A nanobody against a HicB-like antitoxin

A phenylalanine stands on a strand of the target, offering an aromatic surface among mostly polar and charged neighbours. The target is a HicB-like antitoxin domain-containing protein from the Microgenomates group, and the binder is a nanobody of 118 residues. All structures and effects on binding described here are a prediction model's presumably reasonable guesses, not measurements.

Target sequence: MKTSILRYNVIIRKENRTFIAYVPSLGISDFGKTLEEAKRHVREAITCHIEGLIKTATEVPPPDAEEYYISYAEIPVPAGIKFAF

Starting nanobody: QVQLQESGGGLVQAGGSLRLSCAASGTTSDIMLMGWYRQAPGKEREFVATIYSRGYIEYADSVKGRFTISRDNAKNTVYLQMNSLKPEDTAVYYCAVQLYTGWGNKYWGQGTQVTVSS

Computed backbone of the complex, before any changes:
């Protein structure tokens, strides 16, 4: 039958002693006290979110691409600038 | 969208107590965390305490045992009870809220001044 596997990328950052997991394609987050807990909680959140969209006949965002790259850019700036929060 | 209203700051003598409040409004999304940060003049904003929707509470080492964070979910309000205040607790205290939805950004209050005199 017919199950499909949906892939959504997860970005995890550490804040203090807690891990925050964010799902860009769905716009949802969750947290955990460990990396593994954050991964588990956000997987549960993704499942719940998708089930809710299906139940309300709302469009489900397409799964993320198989190839996905994260990079950085280094920008020189004057010393002593202030940062926003 | 989210509006935060802070109150409870003021001037207090060392050893004294203050209770800060922060009410969040303007959202129908579930709140993942509510917490407090502080910033003294010329210093970086630092973490104080956070209470998560699942009941987990985290304190900075410098305030553990003296400060207590609590939350009234019916009012979307977080409280910070500050006991045994020291001059080094002097700072602007900021309320922070993060939702389960969105980019995971924190929403911030305008801050309330706490001044502890020796």

Numbering runs sequentially along each chain and follows no antibody scheme. At the start, the binder's M32 in CDR1 and its Y52 and R54 in CDR2 gather around target F31, while CDR3 pairs its backbone with target G27 and S29. Each round makes a change to the best design so far, called the baseline.

Round 1 makes L99I in CDR3, where leucine only grazes target S29. The variant is predicted to bind worse, and leucine stays. No reliable pose emerges, so contacts cannot explain the loss.

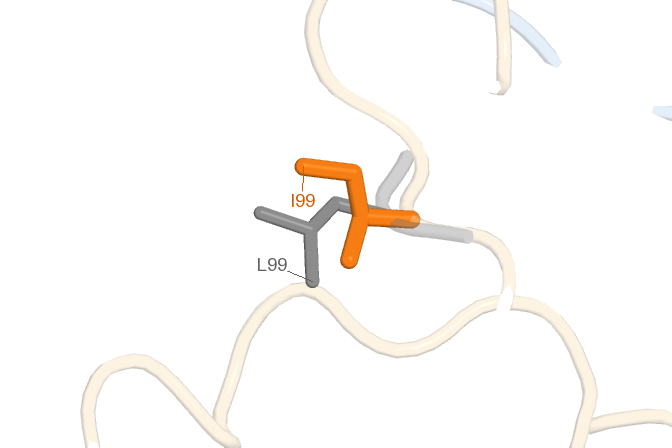
L99I is shown with the old side chain gray and the new one orange; target residues, blue in close-ups, are here too distant to draw. Throughout, dashed lines are the polar contacts of just the one model drawn; a bond that most other predictions lack is treated as absent in the text.

Round 2 makes T101R in CDR3, where threonine lightly brushes target G27 and I28. The change is predicted to be strongly affinity-enhancing and enters the baseline. Arginine forms a hydrogen bond to target H49, which suggests that its reach helps. Other contacts also shift: binder M32 and Y56 settle against target I20 and T18 respectively, while binder W103 stops packing against target Y22.

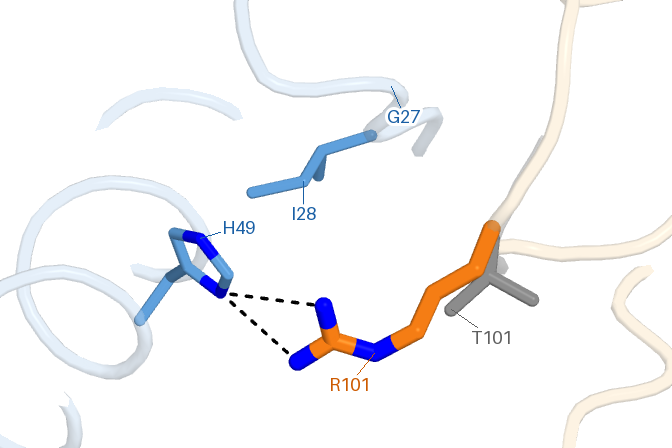
T101R is shown with target G27, I28 and H49.

Round 3 makes G102S at the CDR3 glycine that pairs its backbone with target G27. The variant is expected to bind less strongly than the baseline and is set aside. The pairing survives and binder W103 meets target P24, but binder R101 loses its bond to target H49. The loop may need a conformation that comes most easily to glycine.

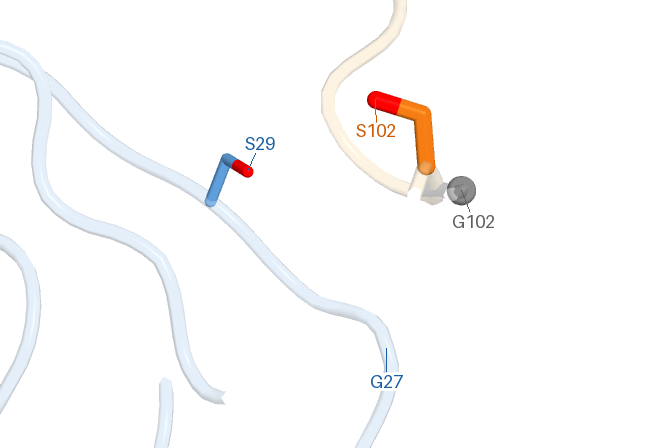
G102S is shown with target G27 and S29.

Round 4 makes Y59H in CDR2, where tyrosine has only marginal contact with target R17. The modelled interface binds about as well as before, and tyrosine stays. Histidine finds no lasting partner, but there seems to be little to lose here.

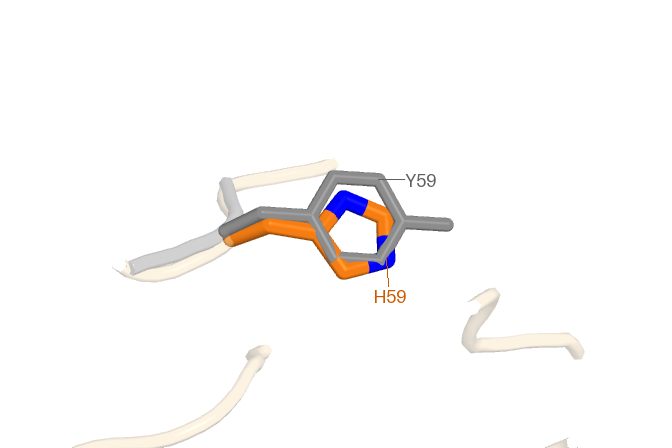
Y59H is shown with no target residue near enough to draw.

Round 5 makes E58D in CDR2. The glutamate lies against target R17 and hydrogen-bonds to its backbone and to target T18. The prediction marks this change as affinity-enhancing, and it joins T101R in the baseline. Aspartate keeps those bonds, adds another to target N16 and forms a salt bridge with R17. The backbone of binder Y59 now bonds to the same loop, and binder Y37 reaches target E15. An acid shorter by one methylene probably lets the two surfaces fit more closely.

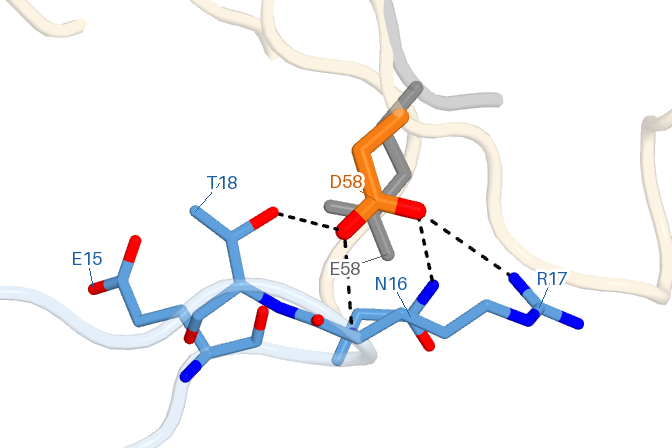
E58D is shown with target E15, N16, R17 and T18.

Round 6 makes Y59D, replacing the tyrosine whose backbone now bonds to target N16 and R17. Computed binding is about as strong as that of the baseline, which stands. Aspartate keeps the backbone bonds, and its charge brings no evident benefit despite the nearby target arginine.

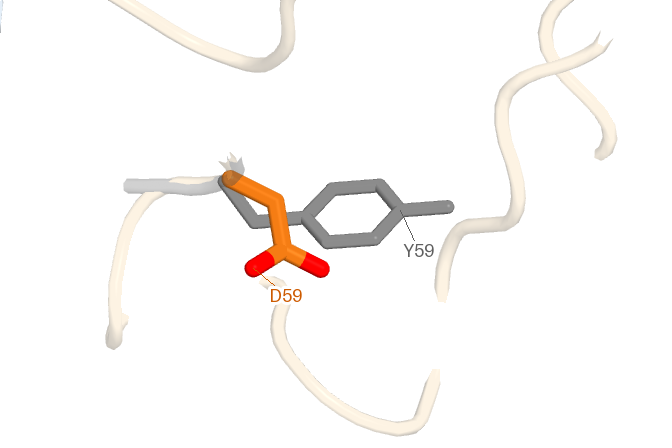
Y59D is shown with no target residue in drawing range.

Round 7 makes Y56L in CDR2, where the ring rests against target T18, F31 and K33. For this variant the interface is predicted to bind much as before, so tyrosine remains. Leucine gives up T18 but still covers F31 and K33, suggesting that an aromatic ring is optional here.

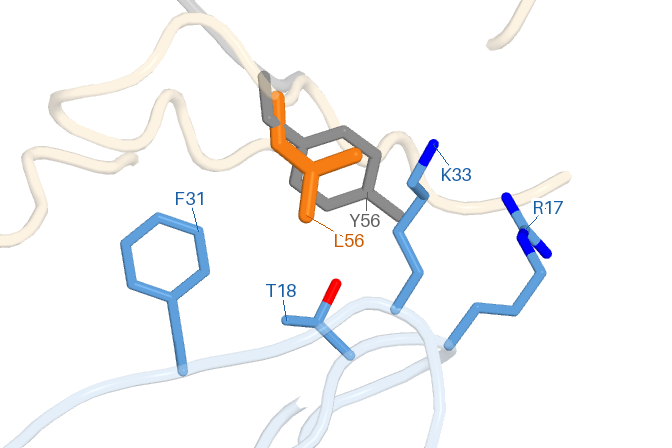
Y56L is shown with target R17, T18, F31 and K33.

Round 8 makes W103K in CDR3, at a residue whose backbone hydrogen-bonds to target Y22. The change is modelled as affinity-enhancing and is carried forward with T101R and E58D. Lysine makes the same bond and nothing new, so the contacts leave the gain unexplained. Possibly a flexible, charged side chain suits this spot better than a large ring with no steady packing partner.

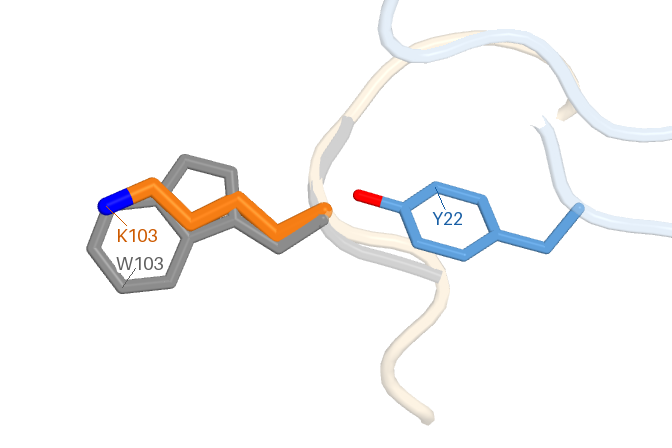
W103K is shown with target Y22.

Round 9 makes Y59W, enlarging the residue that holds target N16 and R17 through its backbone. The variant is expected to bind about as strongly as the baseline and is not adopted. The backbone bonds persist. Nearby, binder Y52 meets target I20 and binder Y56 bonds to target T18, to no apparent advantage.

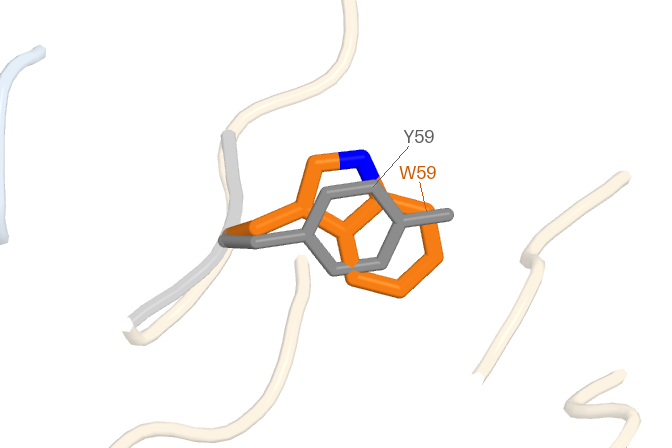
Y59W is shown without target residues, none being close enough.

Round 10 makes Y100Q in CDR3, where tyrosine pairs its backbone with target S29 and leans on target D30. The resulting interface is predicted to bind worse, and tyrosine is retained. Glutamine preserves the pairing and adds a hydrogen bond to the S29 backbone, but it no longer covers D30. The extra polar contact seems a poor exchange for the broad surface of a ring.

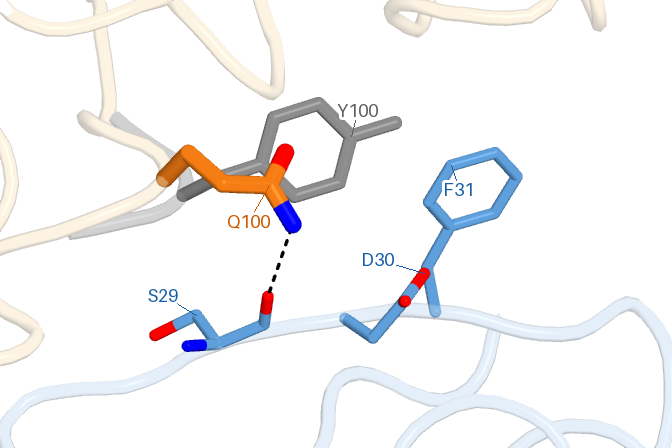
Y100Q is shown with target S29, D30 and F31.

Round 11 makes G104R in CDR3, where glycine skims target R13, Y22 and S29. The change is computed to be affinity-reducing and is dropped. Arginine lies against Y22, and the backbone bond from binder K103 to that tyrosine disappears. Its bulk may displace the loop, and a positive charge near target R13 could add to the cost.

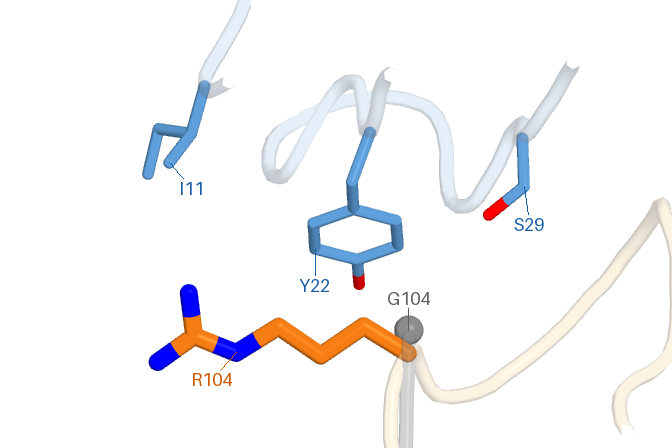
G104R is shown with target I11, Y22 and S29.

Round 12 makes Y59R, putting a positive charge where the binder's main chain bonds to target N16 and R17. Predicted binding roughly matches the baseline, which is kept. Those bonds again hold. Binder R54 loses its contacts with target D30 and F31, while binder Y52, Y56 and R101 gain others, perhaps in compensation.

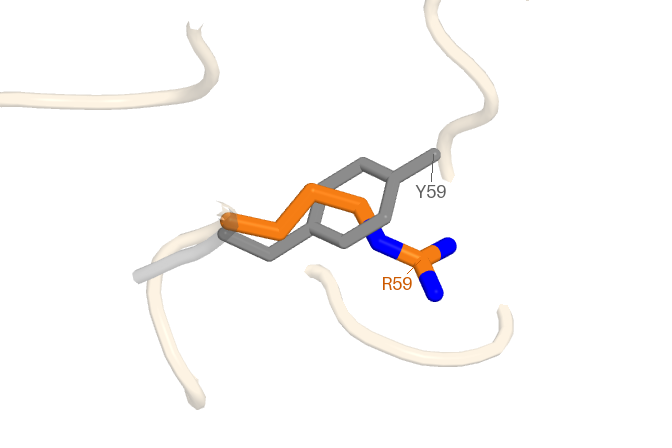
Y59R is shown with no target residue close enough to include.

Round 13 makes M32V in CDR1, where methionine stretches across target S29, D30 and F31. For this variant the interface is predicted to bind far worse, and methionine stays. Valine reaches only F31 and the pose shifts. Some new contacts form, but the binder's framework residues Y37, R45 and F47 let go of target E15, F85 and N16 respectively. The long, flexible methionine probably seats the whole nanobody in a way that a short, branched side chain cannot.

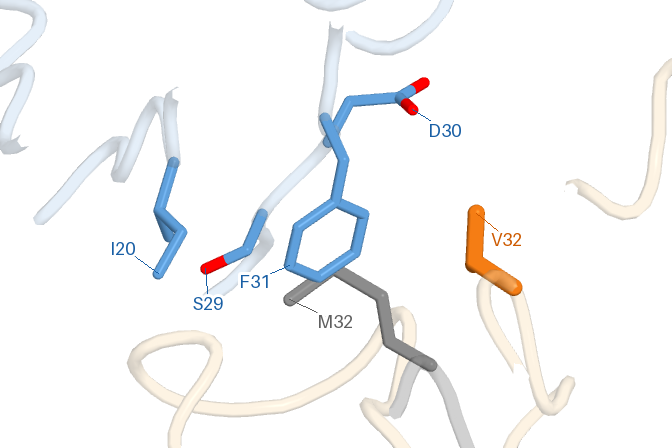
M32V is shown with target I20, S29, D30 and F31.

Round 14 makes Y56Q, replacing the ring that lies on target T18, F31 and K33. The change is modelled as affinity-neutral and is not kept. Glutamine hydrogen-bonds to T18 and still touches K33. Binder Y100 moves onto target F31, which may help offset hydrogen bonds lost by binder Y37 and D58.

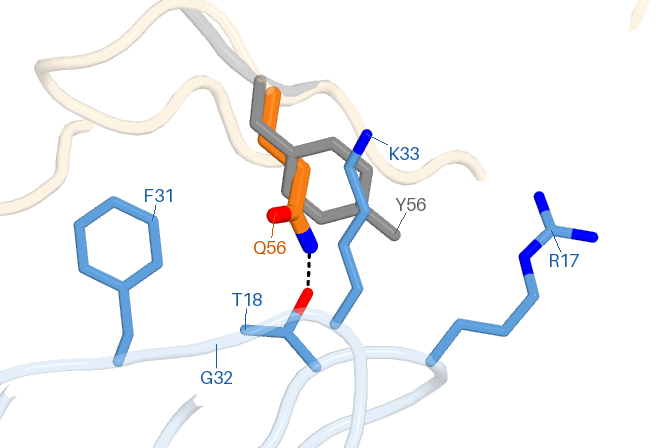
Y56Q is shown with target R17, T18, F31, G32 and K33.

Round 15 makes G102N at the glycine paired with target G27. The variant is expected to bind more weakly than the baseline, so glycine remains. Asparagine keeps the backbone bond, and the contacts reveal no cause. Taken with the serine result, this suggests that a side chain here strains the loop.

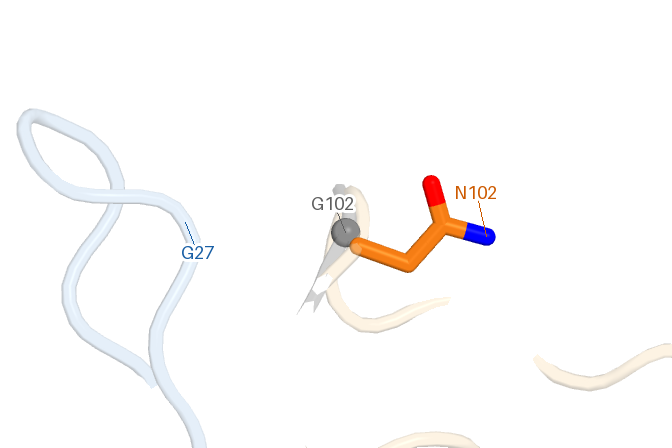
G102N is shown with target G27.

Round 16 makes Y59Q, at the tyrosine with backbone bonds to target N16 and R17. The computed interface binds about equally well, and the baseline stands. Glutamine makes the same bonds. Since they come from the main chain, the choice of side chain probably matters little.

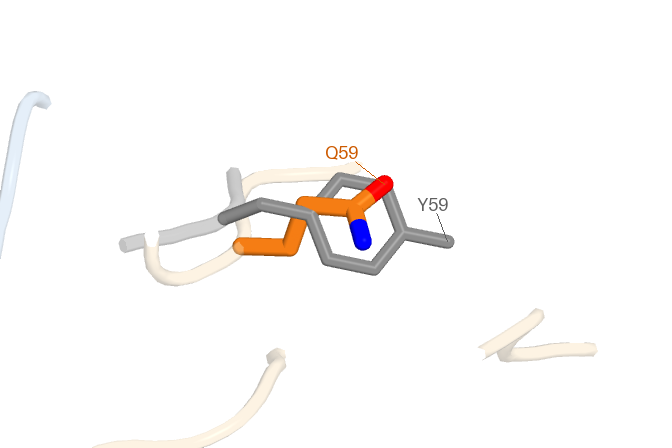
Y59Q is shown with no target residue near enough to appear.

Round 17 makes Y52H in CDR2, where tyrosine sits against target T18 and F31. The change is predicted to be strongly affinity-reducing and is discarded. Histidine still touches F31 and hydrogen-bonds to T18, but binder Y56 leaves T18 for target E37, and binder Y37 and R45 lose target E15 and F85. The smaller, more polar ring may support this patch poorly, with effects that spread to the framework.

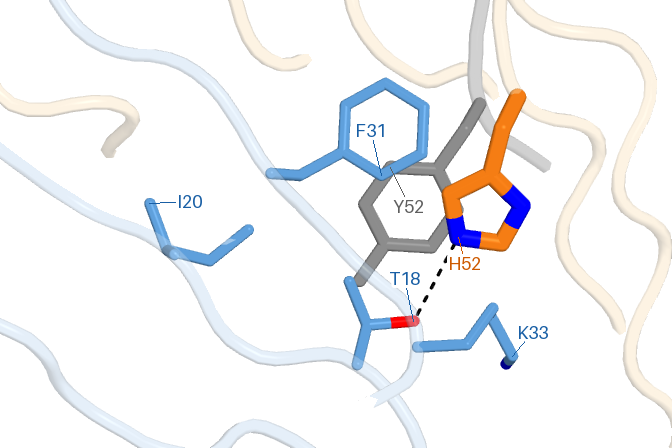
Y52H is shown with target T18, I20, F31 and K33.

Round 18 makes R54H in CDR2, where arginine forms a salt bridge with target D30 and touches target F31. The variant is predicted to bind about as strongly as the baseline, which is unchanged. Histidine has no stable target contact, although binder Y56 gains a bond to target T18. The salt bridge may be worth little, as is common where water competes for both charges.

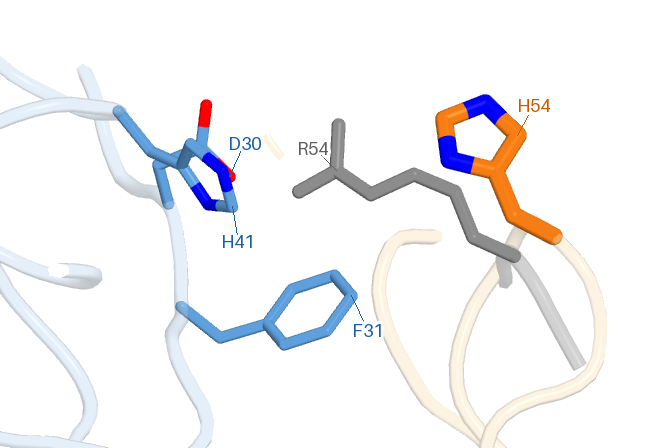
R54H is shown with target D30, F31 and H41.

The best design overall is E58D/T101R/W103K. It is predicted to bind far better than the start, and its interface is modelled with confidence.

Final nanobody: QVQLQESGGGLVQAGGSLRLSCAASGTTSDIMLMGWYRQAPGKEREFVATIYSRGYIDYADSVKGRFTISRDNAKNTVYLQMNSLKPEDTAVYYCAVQLYRGKGNKYWGQGTQVTVSS

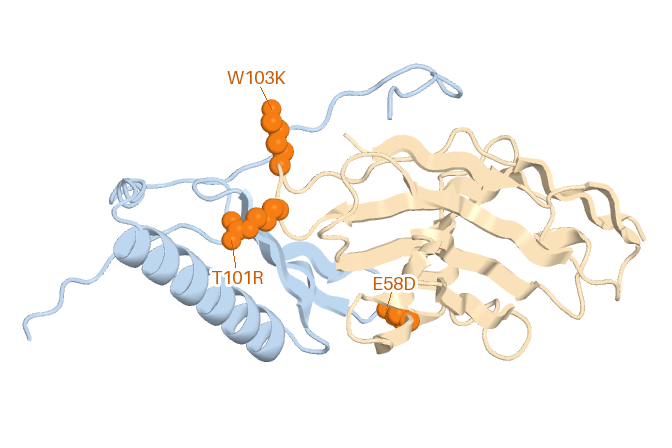
The final complex is shown with the target pale blue, the binder pale orange and the side chains of E58D/T101R/W103K as orange spheres.

The predictions favor a binder that covers the target strand from S29 to F31 with large side chains: a long, hydrophobic methionine at binder position 32 and tyrosines at 52 and 100. At the target loop around N16 and R17, they prefer a short acid at binder position 58. In CDR3 they favor backbone pairing with target G27 and S29, glycines at 102 and 104, lysine over tryptophan at 103, and arginine at 101. That arginine brings the largest predicted gain, although its bond to target H49 is not a steady feature of the final model. Binder framework contacts with target E15, N16 and F85 complete the surface, while binder positions 54, 56 and 59 tolerate the replacements tried.

The changes to avoid, as modelled, are a short, branched residue at 32, isoleucine at 99, smaller polar residues at 52 or 100, and added side chains at 102 or 104. Around target F31, a new hydrogen bond is no reliable substitute for well-fitted packing.